# Engineering a minibinder against acetolactate synthase

The target is acetolactate synthase from Thermoproteaceae.

Target sequence: MNNYKITITLLNNDGSVDPLVRALNVIRRGKVNVKSMVTSFNQNHVNVEVYVEGIEDEVNWVCNKLNKLYDVVNVSYTTSISIPKVQSLQVGERNG

Starting binder sequence: NPADEEDREYTVPVPIQKPSAEEIRADPGLKDRRKDRIISIIRRVLERLLAVVKGKLTTIFIFVLGDPNATITEEELQALVAQVQ

Predicted structure:
């Protein structure tokens, strides 16, 4: 098993989180272990990076299914050496 | 992203509670219900945060804890939701 970063660009058509939730449900059905997710919200797009552990064939399957969603503009994956660290969890804290 | 000092970053822990083999045997639907619950938590957290920061560049770090011994109780679930409010 290896670590992968799945990068997803979603449409932000109505200010809803539904596109992201639909993408998460596709990933849930995949045979991959989700470690973390980073999402950035802009006016027209939602950029999502999902860090997973799994076999490349399973990651490719997930990306193919994601690419069929209406809301997905682009999806790709790369091998990932690092995952955002869990030990810096502080809800509501501003960095910047 | 311009040099806007009002960029917002949030870190939200969402533990994945892996049910034990005994729990799955007692309740075959448990595994799927817990996955649905975690997605529901993520949805509610995102909706609450986006309502506060709508219109601004916002980065949200969501950590899905894969520790097989990690648990989340109903009280912890409600506390997480309350923190976003």
């Amino acid at each position: 098993m290896n670590n992968y970063k799945i990068t997803i660009t979603l449409l932000n058509n109505d200010g809803s989180v539904d596109p992201l939730v639909r993408a998460l449900n596709v990933i849930r059905r995949g045979k991959v272990n989700v470690k973390s997710m980073v999402t950035s919200f802009n006016q027209n797009h939602v950029n999502v990076e999902v860090y997973v552990e799994g076999i490349e064939d399973e990651v490719n399957w997930v990306c193919n299914k994601l690419n069929k969603l209406y809301d997905v503009v682009n999806v790709s994956y790369t091998t990932s050496i690092s995952i955002p660290k869990v030990q810096s969890l502080q809800v509501g804290e501003r960095n910047g | 992203n311009p040099a806007d000092e009002e960029d917002r970053e949030y870190t939200v822990p969402v533990p994945i509670q892996k049910p034990s083999a005994e729990e799955i045997r007692a309740d075959p639907g448990l595994k799927d219900r817990r996955k649905d619950r975690i997605i529901s938590i993520i949805r509610r957290v995102l909706e609450r945060l986006l309502a506060v920061v709508k219109g601004k560049l916002t980065t949200i770090f969501i950590f899905v804890l894969g520790d097989p011994n990690a648990t989340i109780t109903e009280e912890e679930l409600q506390a997480l939701v309350a923190q976003v409010q």

All structures and binding outcomes described here are computed predictions, not laboratory measurements.

## The target's strand and neighbouring helix

Variant 1. If the binder takes on K31Y, T59V and L65P, its engagement with the target will likely be greatly enhanced. Binder Thr59 only grazes the target's strand, whereas Val59, in a shifted pose, hydrogen-bonds through its backbone to target Thr39. Valine favors strand geometry and may help the two strands pair. Binder Lys18 and Asp32 also gain hydrogen bonds to target Asn33 and Arg28, respectively. Positions 31 and 65 make no lasting contact, but either could influence the pose. All three mutations are carried forward, and this design becomes the reference, the best so far.

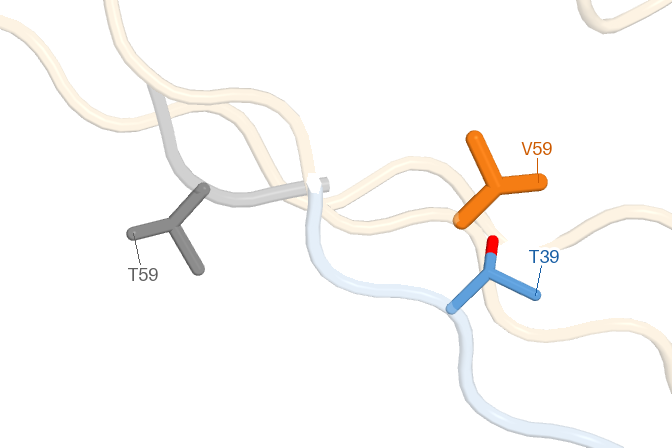
T59V beside target Thr39, with the old binder laid onto the new pose, the old side chain gray, the new one orange and the target residue blue. The close-ups each come from a single predicted structure, whose polar contacts are dashed; the text goes by what most predictions agree on, which may be fewer bonds.

Variant 2. Following I39W, L46Y and T58S, the binder is predicted to bind much less tightly than the reference. In the reference, binder Ile39 rests against Val21, Leu24 and Asn25 of the target's helix, Leu46 meets target Val17 and Phe41, and Thr58 hydrogen-bonds to target Ser40. The variant cannot be placed reliably, so its contacts are unknown. Two larger rings may overcrowd the interface. The reference stays.

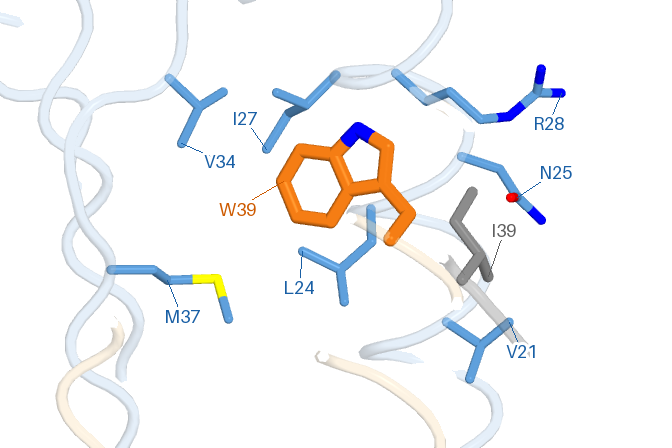
I39W among target residues including Val21, Leu24, Asn25 and Arg28.

Variant 3. Given I39R, L57M and I60Q, the variant is expected to fall far short of the reference in binding. Binder Arg39 hydrogen-bonds to target Asn25 but gives up the packing on Leu24, while positions 57 and 60 keep their partners. The pose shifts, and binder Asp32, Lys35 and Asp36 lose their polar links to target Arg28. A positive charge plausibly fits poorly on a nonpolar patch so near that arginine. None of the mutations is kept.

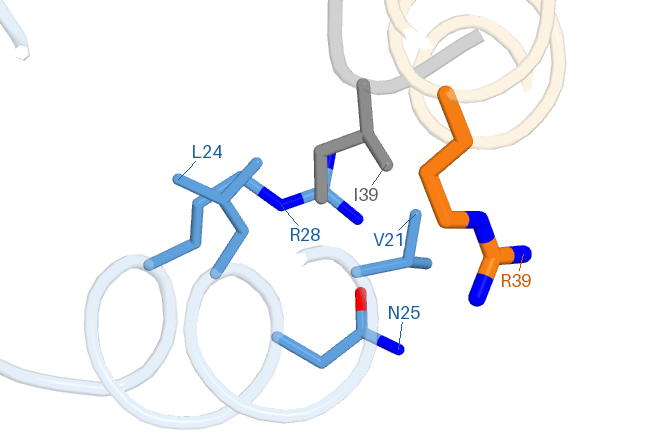
I39R with target Val21, Leu24, Asn25 and Arg28.

Variant 4. Compared with the reference, K35Q, L50H and V59F produce much looser predicted binding. Binder Gln35 still lies against target Arg28 but lacks the lysine's hydrogen bond to its backbone. Binder His50 adds contact with target Gly15, and Phe59 keeps its strand pairing while reaching target Phe41. However, the pose moves and binder Phe61 leaves target Thr39, suggesting that the new contacts displace more useful ones. The variant is set aside.

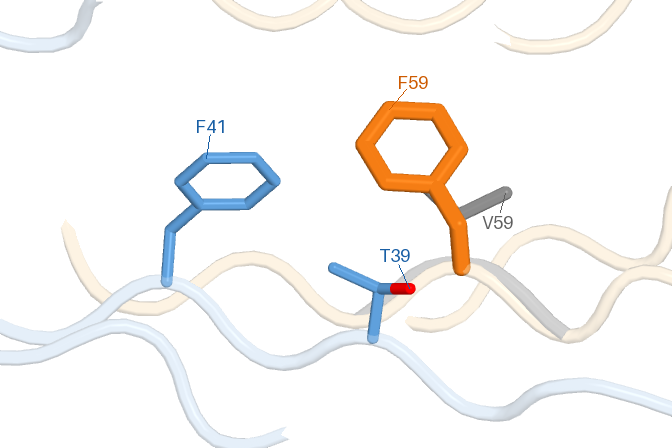
V59F with target Thr39 and Phe41.

## Packing along the strand to target Phe41

Variant 5. With D32A, F61L and F63L, affinity will probably decrease. Binder Ala32 still bonds through its backbone to target Arg28, and both leucines remain paired with the target's strand. Side-chain coverage shrinks, though: position 61 loses target Thr39, and position 63 loses target Ser36. The broad phenylalanine rings may cover this surface better than leucine can. The reference is unchanged.

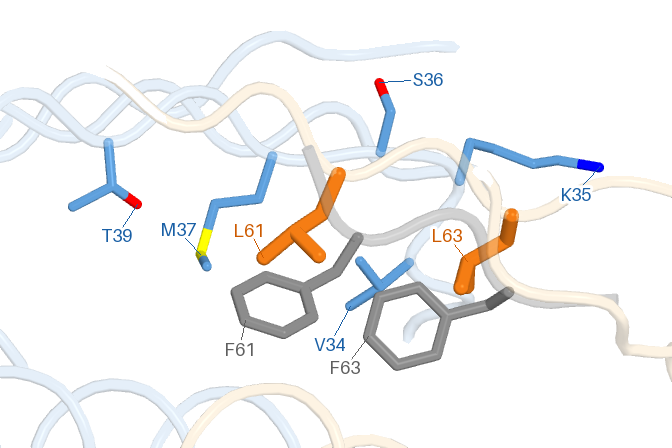
F63L and F61L along target Val34, Lys35, Ser36, Met37 and Thr39.

Variant 6. If the binder takes on I39Q, L50M and T58L, its engagement will likely be severely impaired. Binder Gln39 loses target Val21, and Leu58 trades a hydrogen bond to target Ser40 for packing on Val38 and Ser40. Binder Met50 extends its contacts to target Gly15 and Val17. The added packing apparently cannot offset a polar residue on a nonpolar patch, lost hydrogen bonding, or both. These mutations are dropped.

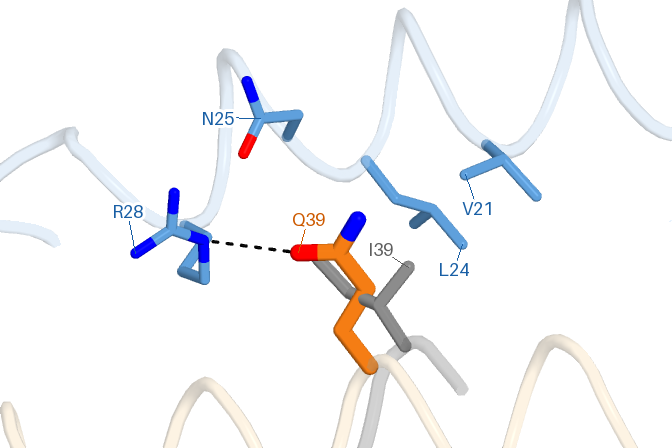
I39Q facing target Val21, Leu24, Asn25 and Arg28.

Variant 7. Following E47I, T58L and V59E, the binder is predicted to hold the target far less tightly. In the reference, binder Glu47 touches target Val17, while Thr58 and Val59 hydrogen-bond to target Ser40 and Thr39. No dependable arrangement emerges for the variant. Leucine removes the threonine hydroxyl, and glutamate puts a charge into the paired strand, so either could be responsible. The reference stands.

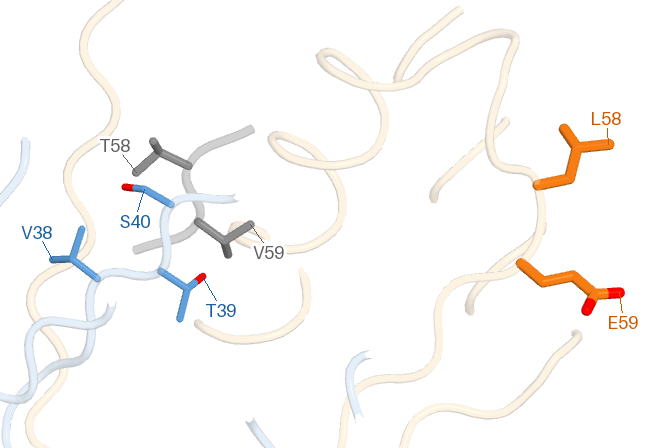
V59E and T58L near target Val38, Thr39 and Ser40, with the variant laid onto the earlier design's pose.

Variant 8. Given D32Y, L46W and K56Y, the variant is expected to fall short of the reference in binding. Binder Trp46 keeps the leucine's partners and adds target Thr39 and Ser40, while Tyr56 reaches Arg94 in the target's tail. Meanwhile, binder Tyr32 has no stable contact, and positions 32 and 35 both lose their hydrogen bonds to target Arg28. That loss may outweigh the gains, and the variant is not retained.

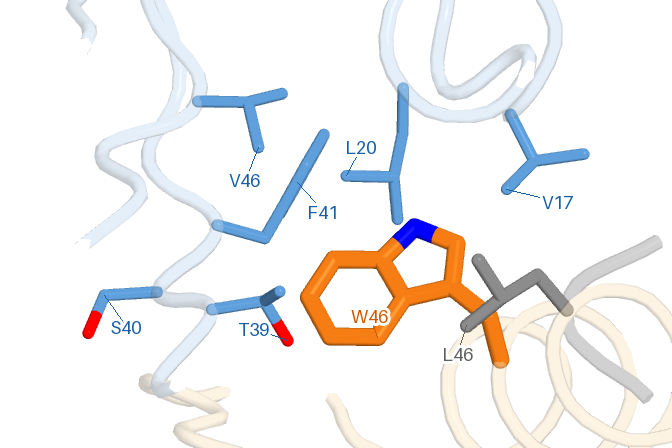
L46W with target residues including Val17, Thr39, Ser40 and Phe41.

## The target's helix, from Arg28 to Val17

Variant 9. Relative to the reference, R34Q, K35W, I38T and I62D produce tighter predicted binding. Binder Lys35 contacts only target Arg28, whereas Trp35 packs against target Leu24, Arg28 and Val34, spanning helix and strand. Its flat ring suits both aliphatic side chains and the face of an arginine. Binder Tyr31 now also engages target Arg28 and Lys31. Positions 34, 38 and 62 make little or no contact, so K35W is the likeliest contributor, although it is not tested alone. All four mutations enter the new reference.

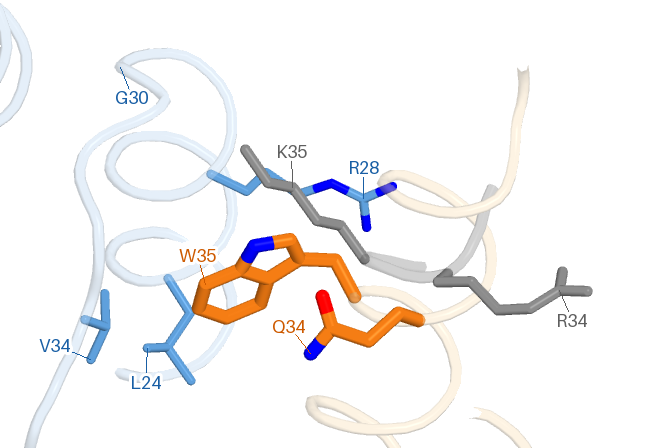
K35W and R34Q with target Leu24, Arg28, Gly30 and Val34.

Variant 10. With R43W, V59Q and I60F, affinity will probably decrease sharply. In the reference, binder Arg43 lies on target Val17 and forms a salt bridge with Asp18, Val59 pairs with target Thr39, and Ile60 meets target Val38. The variant has no trustworthy pose. Tryptophan cannot supply that salt bridge, but the strand mutations may also contribute. None is carried forward.

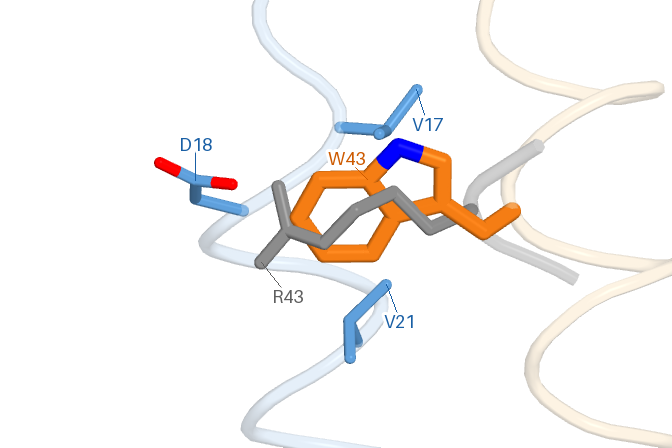
R43W beside target Val17, Asp18 and Val21.

## The edges of the interface

Variant 11. If the binder takes on Y31L, L50R and F63R, its engagement will likely be impaired. Binder Leu31 loses the tyrosine's contacts with target Arg28 and Lys31. Both arginines find hydrogen bonds, Arg50 to target Asn12 and Gly15, and Arg63 to the backbone of target Val34. Yet position 63 no longer covers target Ser36, and binder Lys18 loses its bonds to target Asn33 and Val34. The new bonds may not repay the cost of putting charges at hydrophobic positions. The reference remains.

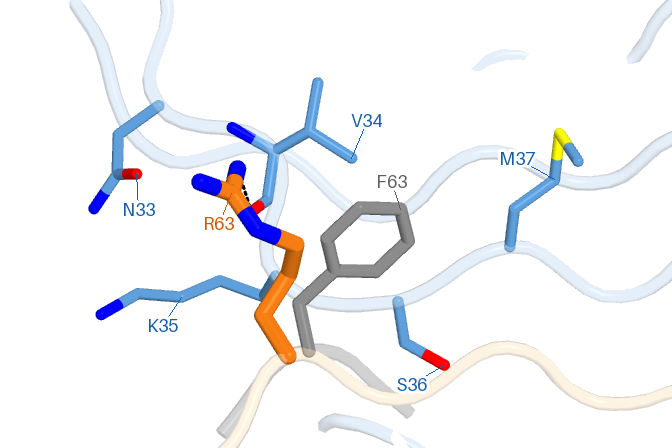
F63R alongside target Asn33 through Met37.

Variant 12. Following P13Y, K18Q, D62Y and Q83R, the binder is predicted to bind about as tightly as the reference. Binder Tyr13 touches target Val86, as the proline does, and Tyr62 joins it there. Binder Gln18 preserves the hydrogen bonds to target Asn33 and Val34 while removing a like charge near target Lys35. Binder Arg83 only brushes the target's tail. These positions appear tolerant, but without a clear gain the mutations are not adopted.

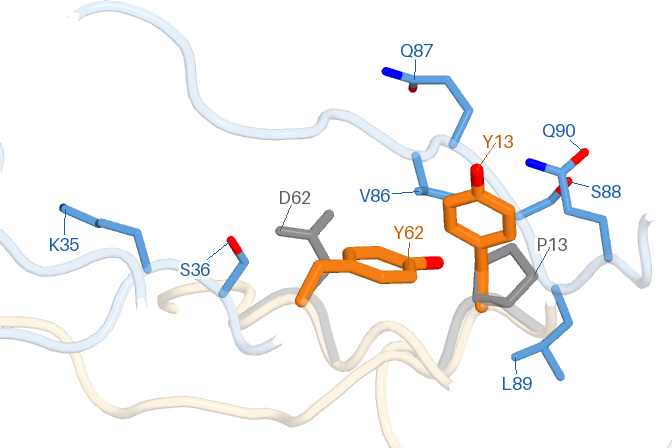
D62Y and P13Y with target Lys35, Ser36 and Val86 through Gln90.

Variant 13. Given Y31H, L57M and Q83M, the variant is expected to roughly equal the reference in binding. Binder Met57 keeps the backbone bond with target Phe41 and adds packing against it, while His31 merely skims target Arg28 and Met83 scarcely meets the tail. Either gains and losses cancel, or the contacts of binder Tyr31 matter little. The reference is kept.

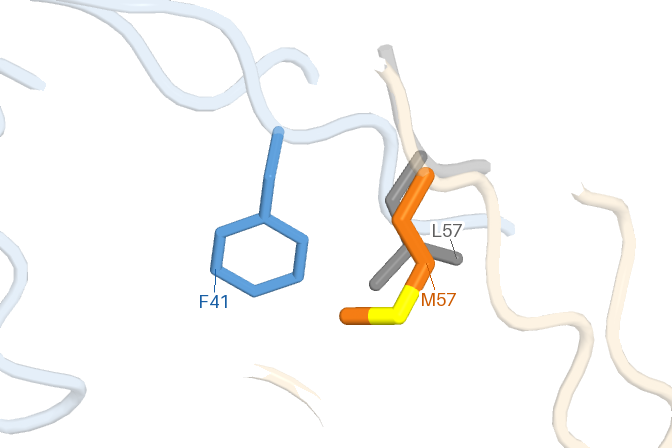
L57M next to target Phe41.

## The hydrophobic center and its polar border

Variant 14. Compared with the reference, R8L, Y10V and I39V produce looser predicted binding. Binder Val39 retains the isoleucine's partners, target Val21 and Leu24, and positions 8 and 10 have no persistent contact before or after. Binder Trp35 gains hydrogen bonds as Lys18 and Tyr31 lose some. The contacts do not clearly explain the decline, and the mutations are discarded.

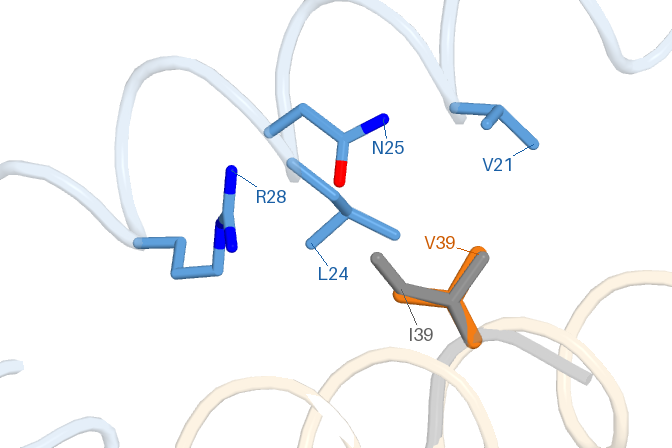
I39V opposite target Val21, Leu24, Asn25 and Arg28.

Variant 15. With T11N, Y31W and F61I, affinity will probably decrease. Binder Ile61 holds on to target Met37 but loses the packing on Thr39 and a hydrogen bond to Ser36. Binder Trp31 hardly reaches target Arg28, and position 11 stays out of contact. As in variant 5, an aliphatic residue at position 61 covers less of the strand, which suggests that the ring matters. The reference stays.

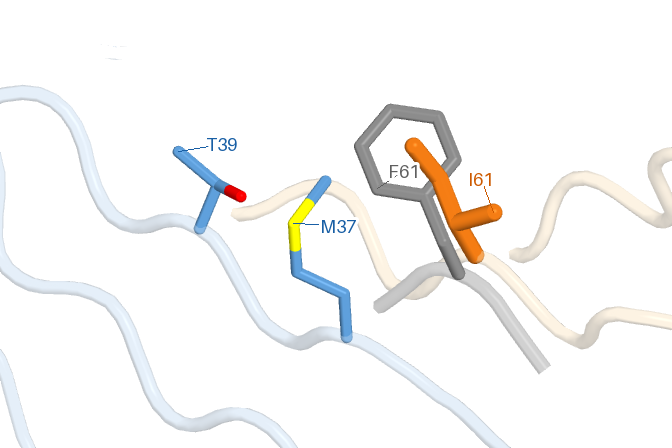
F61I with target Met37 and Thr39.

Variant 16. If the binder takes on W35D, F61T and Q83F, its engagement will likely be greatly impaired. The variant cannot be positioned with confidence. Binder Gln83 has no regular partner in the reference, but Trp35 covers target Leu24, Arg28 and Val34, and Phe61 covers target Met37 and Thr39. Small polar replacements would presumably leave both patches exposed. The variant is set aside.

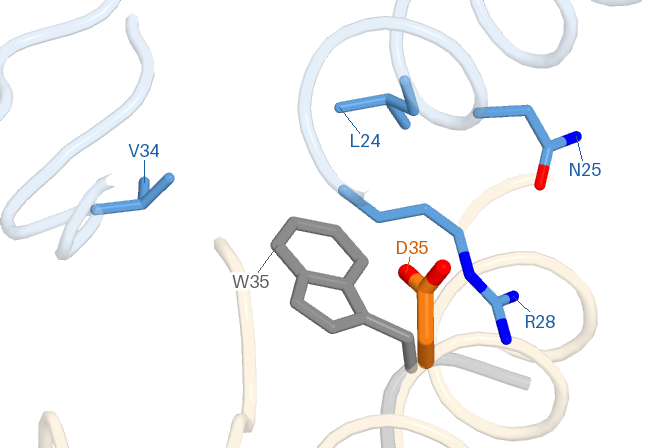
W35D near target Leu24, Asn25, Arg28 and Val34, with the variant laid onto the earlier design's pose.

Variant 17. Following E5D, A21L and D32N, the binder is expected to bind about as tightly as the reference. Binder Asn32 keeps the backbone bond to target Arg28 and replaces the aspartate's salt bridge with a hydrogen bond. Positions 5 and 21 do not engage the target. The charge at position 32 seems dispensable, perhaps because binder Asp36 still pairs with the same arginine. The reference is unchanged.

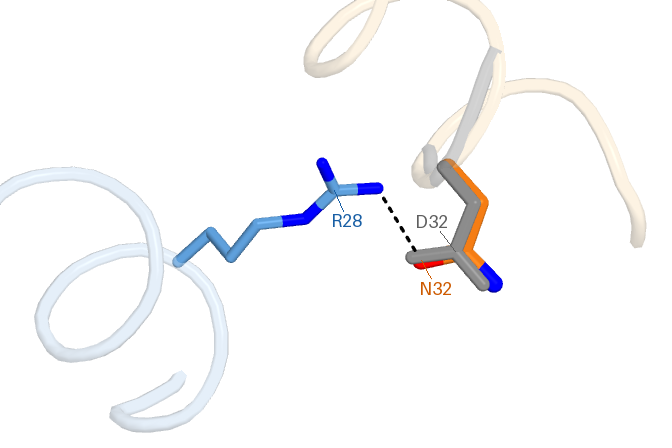
D32N beside target Arg28.

Variant 18. Given I39F, L50H and Q85D, the variant is expected to fall short of the reference in binding. Binder Phe39 adds contact with target Asn25, His50 stays on target Phe41, and Asp85 has no partner. Although contacts form with the target's tail, binder Trp35 leaves target Leu24, and Asp32 and Asp36 lose bonds to target Arg28. The larger ring may disturb how the helices meet. These mutations are not kept.

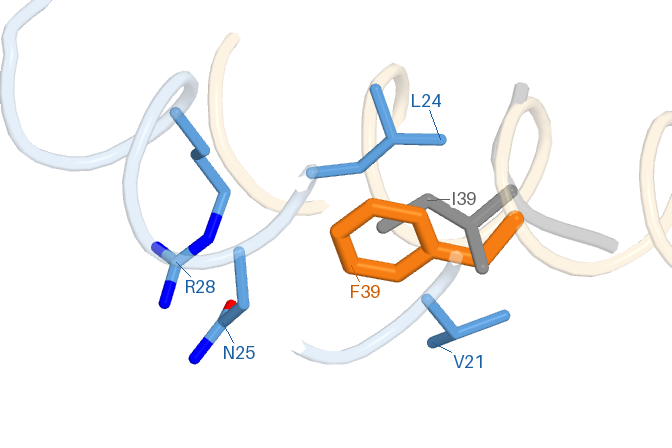
I39F against target Val21, Leu24, Asn25 and Arg28.

## The whole interface

The best design overall is variant 9, which carries K31Y, R34Q, K35W, I38T, T59V, I62D and L65P and is predicted to bind far better than the starting binder.

Final binder sequence: NPADEEDREYTVPVPIQKPSAEEIRADPGLYDRQWDRTISIIRRVLERLLAVVKGKLTVIFDFVPGDPNATITEEELQALVAQVQ

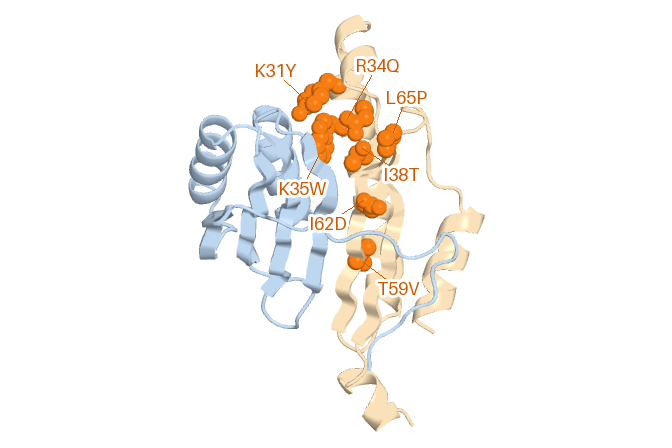
The final complex, with the target pale blue, the binder pale orange and side chains that differ from the start as orange spheres.

The predictions favor a binder that pairs one strand with target Lys35 through Phe41 and lays a helix against the target's helix. Because mutations come in groups, individual preferences are inferences. On the binder's strand, the favored pattern is a hydroxyl at Thr58, compact branched side chains at Val59 and Ile60, and aromatic rings at Phe61 and Phe63.

On the binder's helix, the predictions favor a large aromatic at position 35 and medium aliphatic residues at Ile39, Leu46 and Leu50. Polar residues flank this patch: binder Asp36 and either aspartate or asparagine at position 32 face target Arg28, while binder Arg43 faces target Asp18.

The predictions argue against replacing binder Ile39, since every variant with a larger, smaller or polar residue there fares worse. They also disfavor bulky or long polar residues at position 59, removing the rings at positions 35, 61 and 63, and gaining peripheral contacts at the expense of the bonds around target Arg28.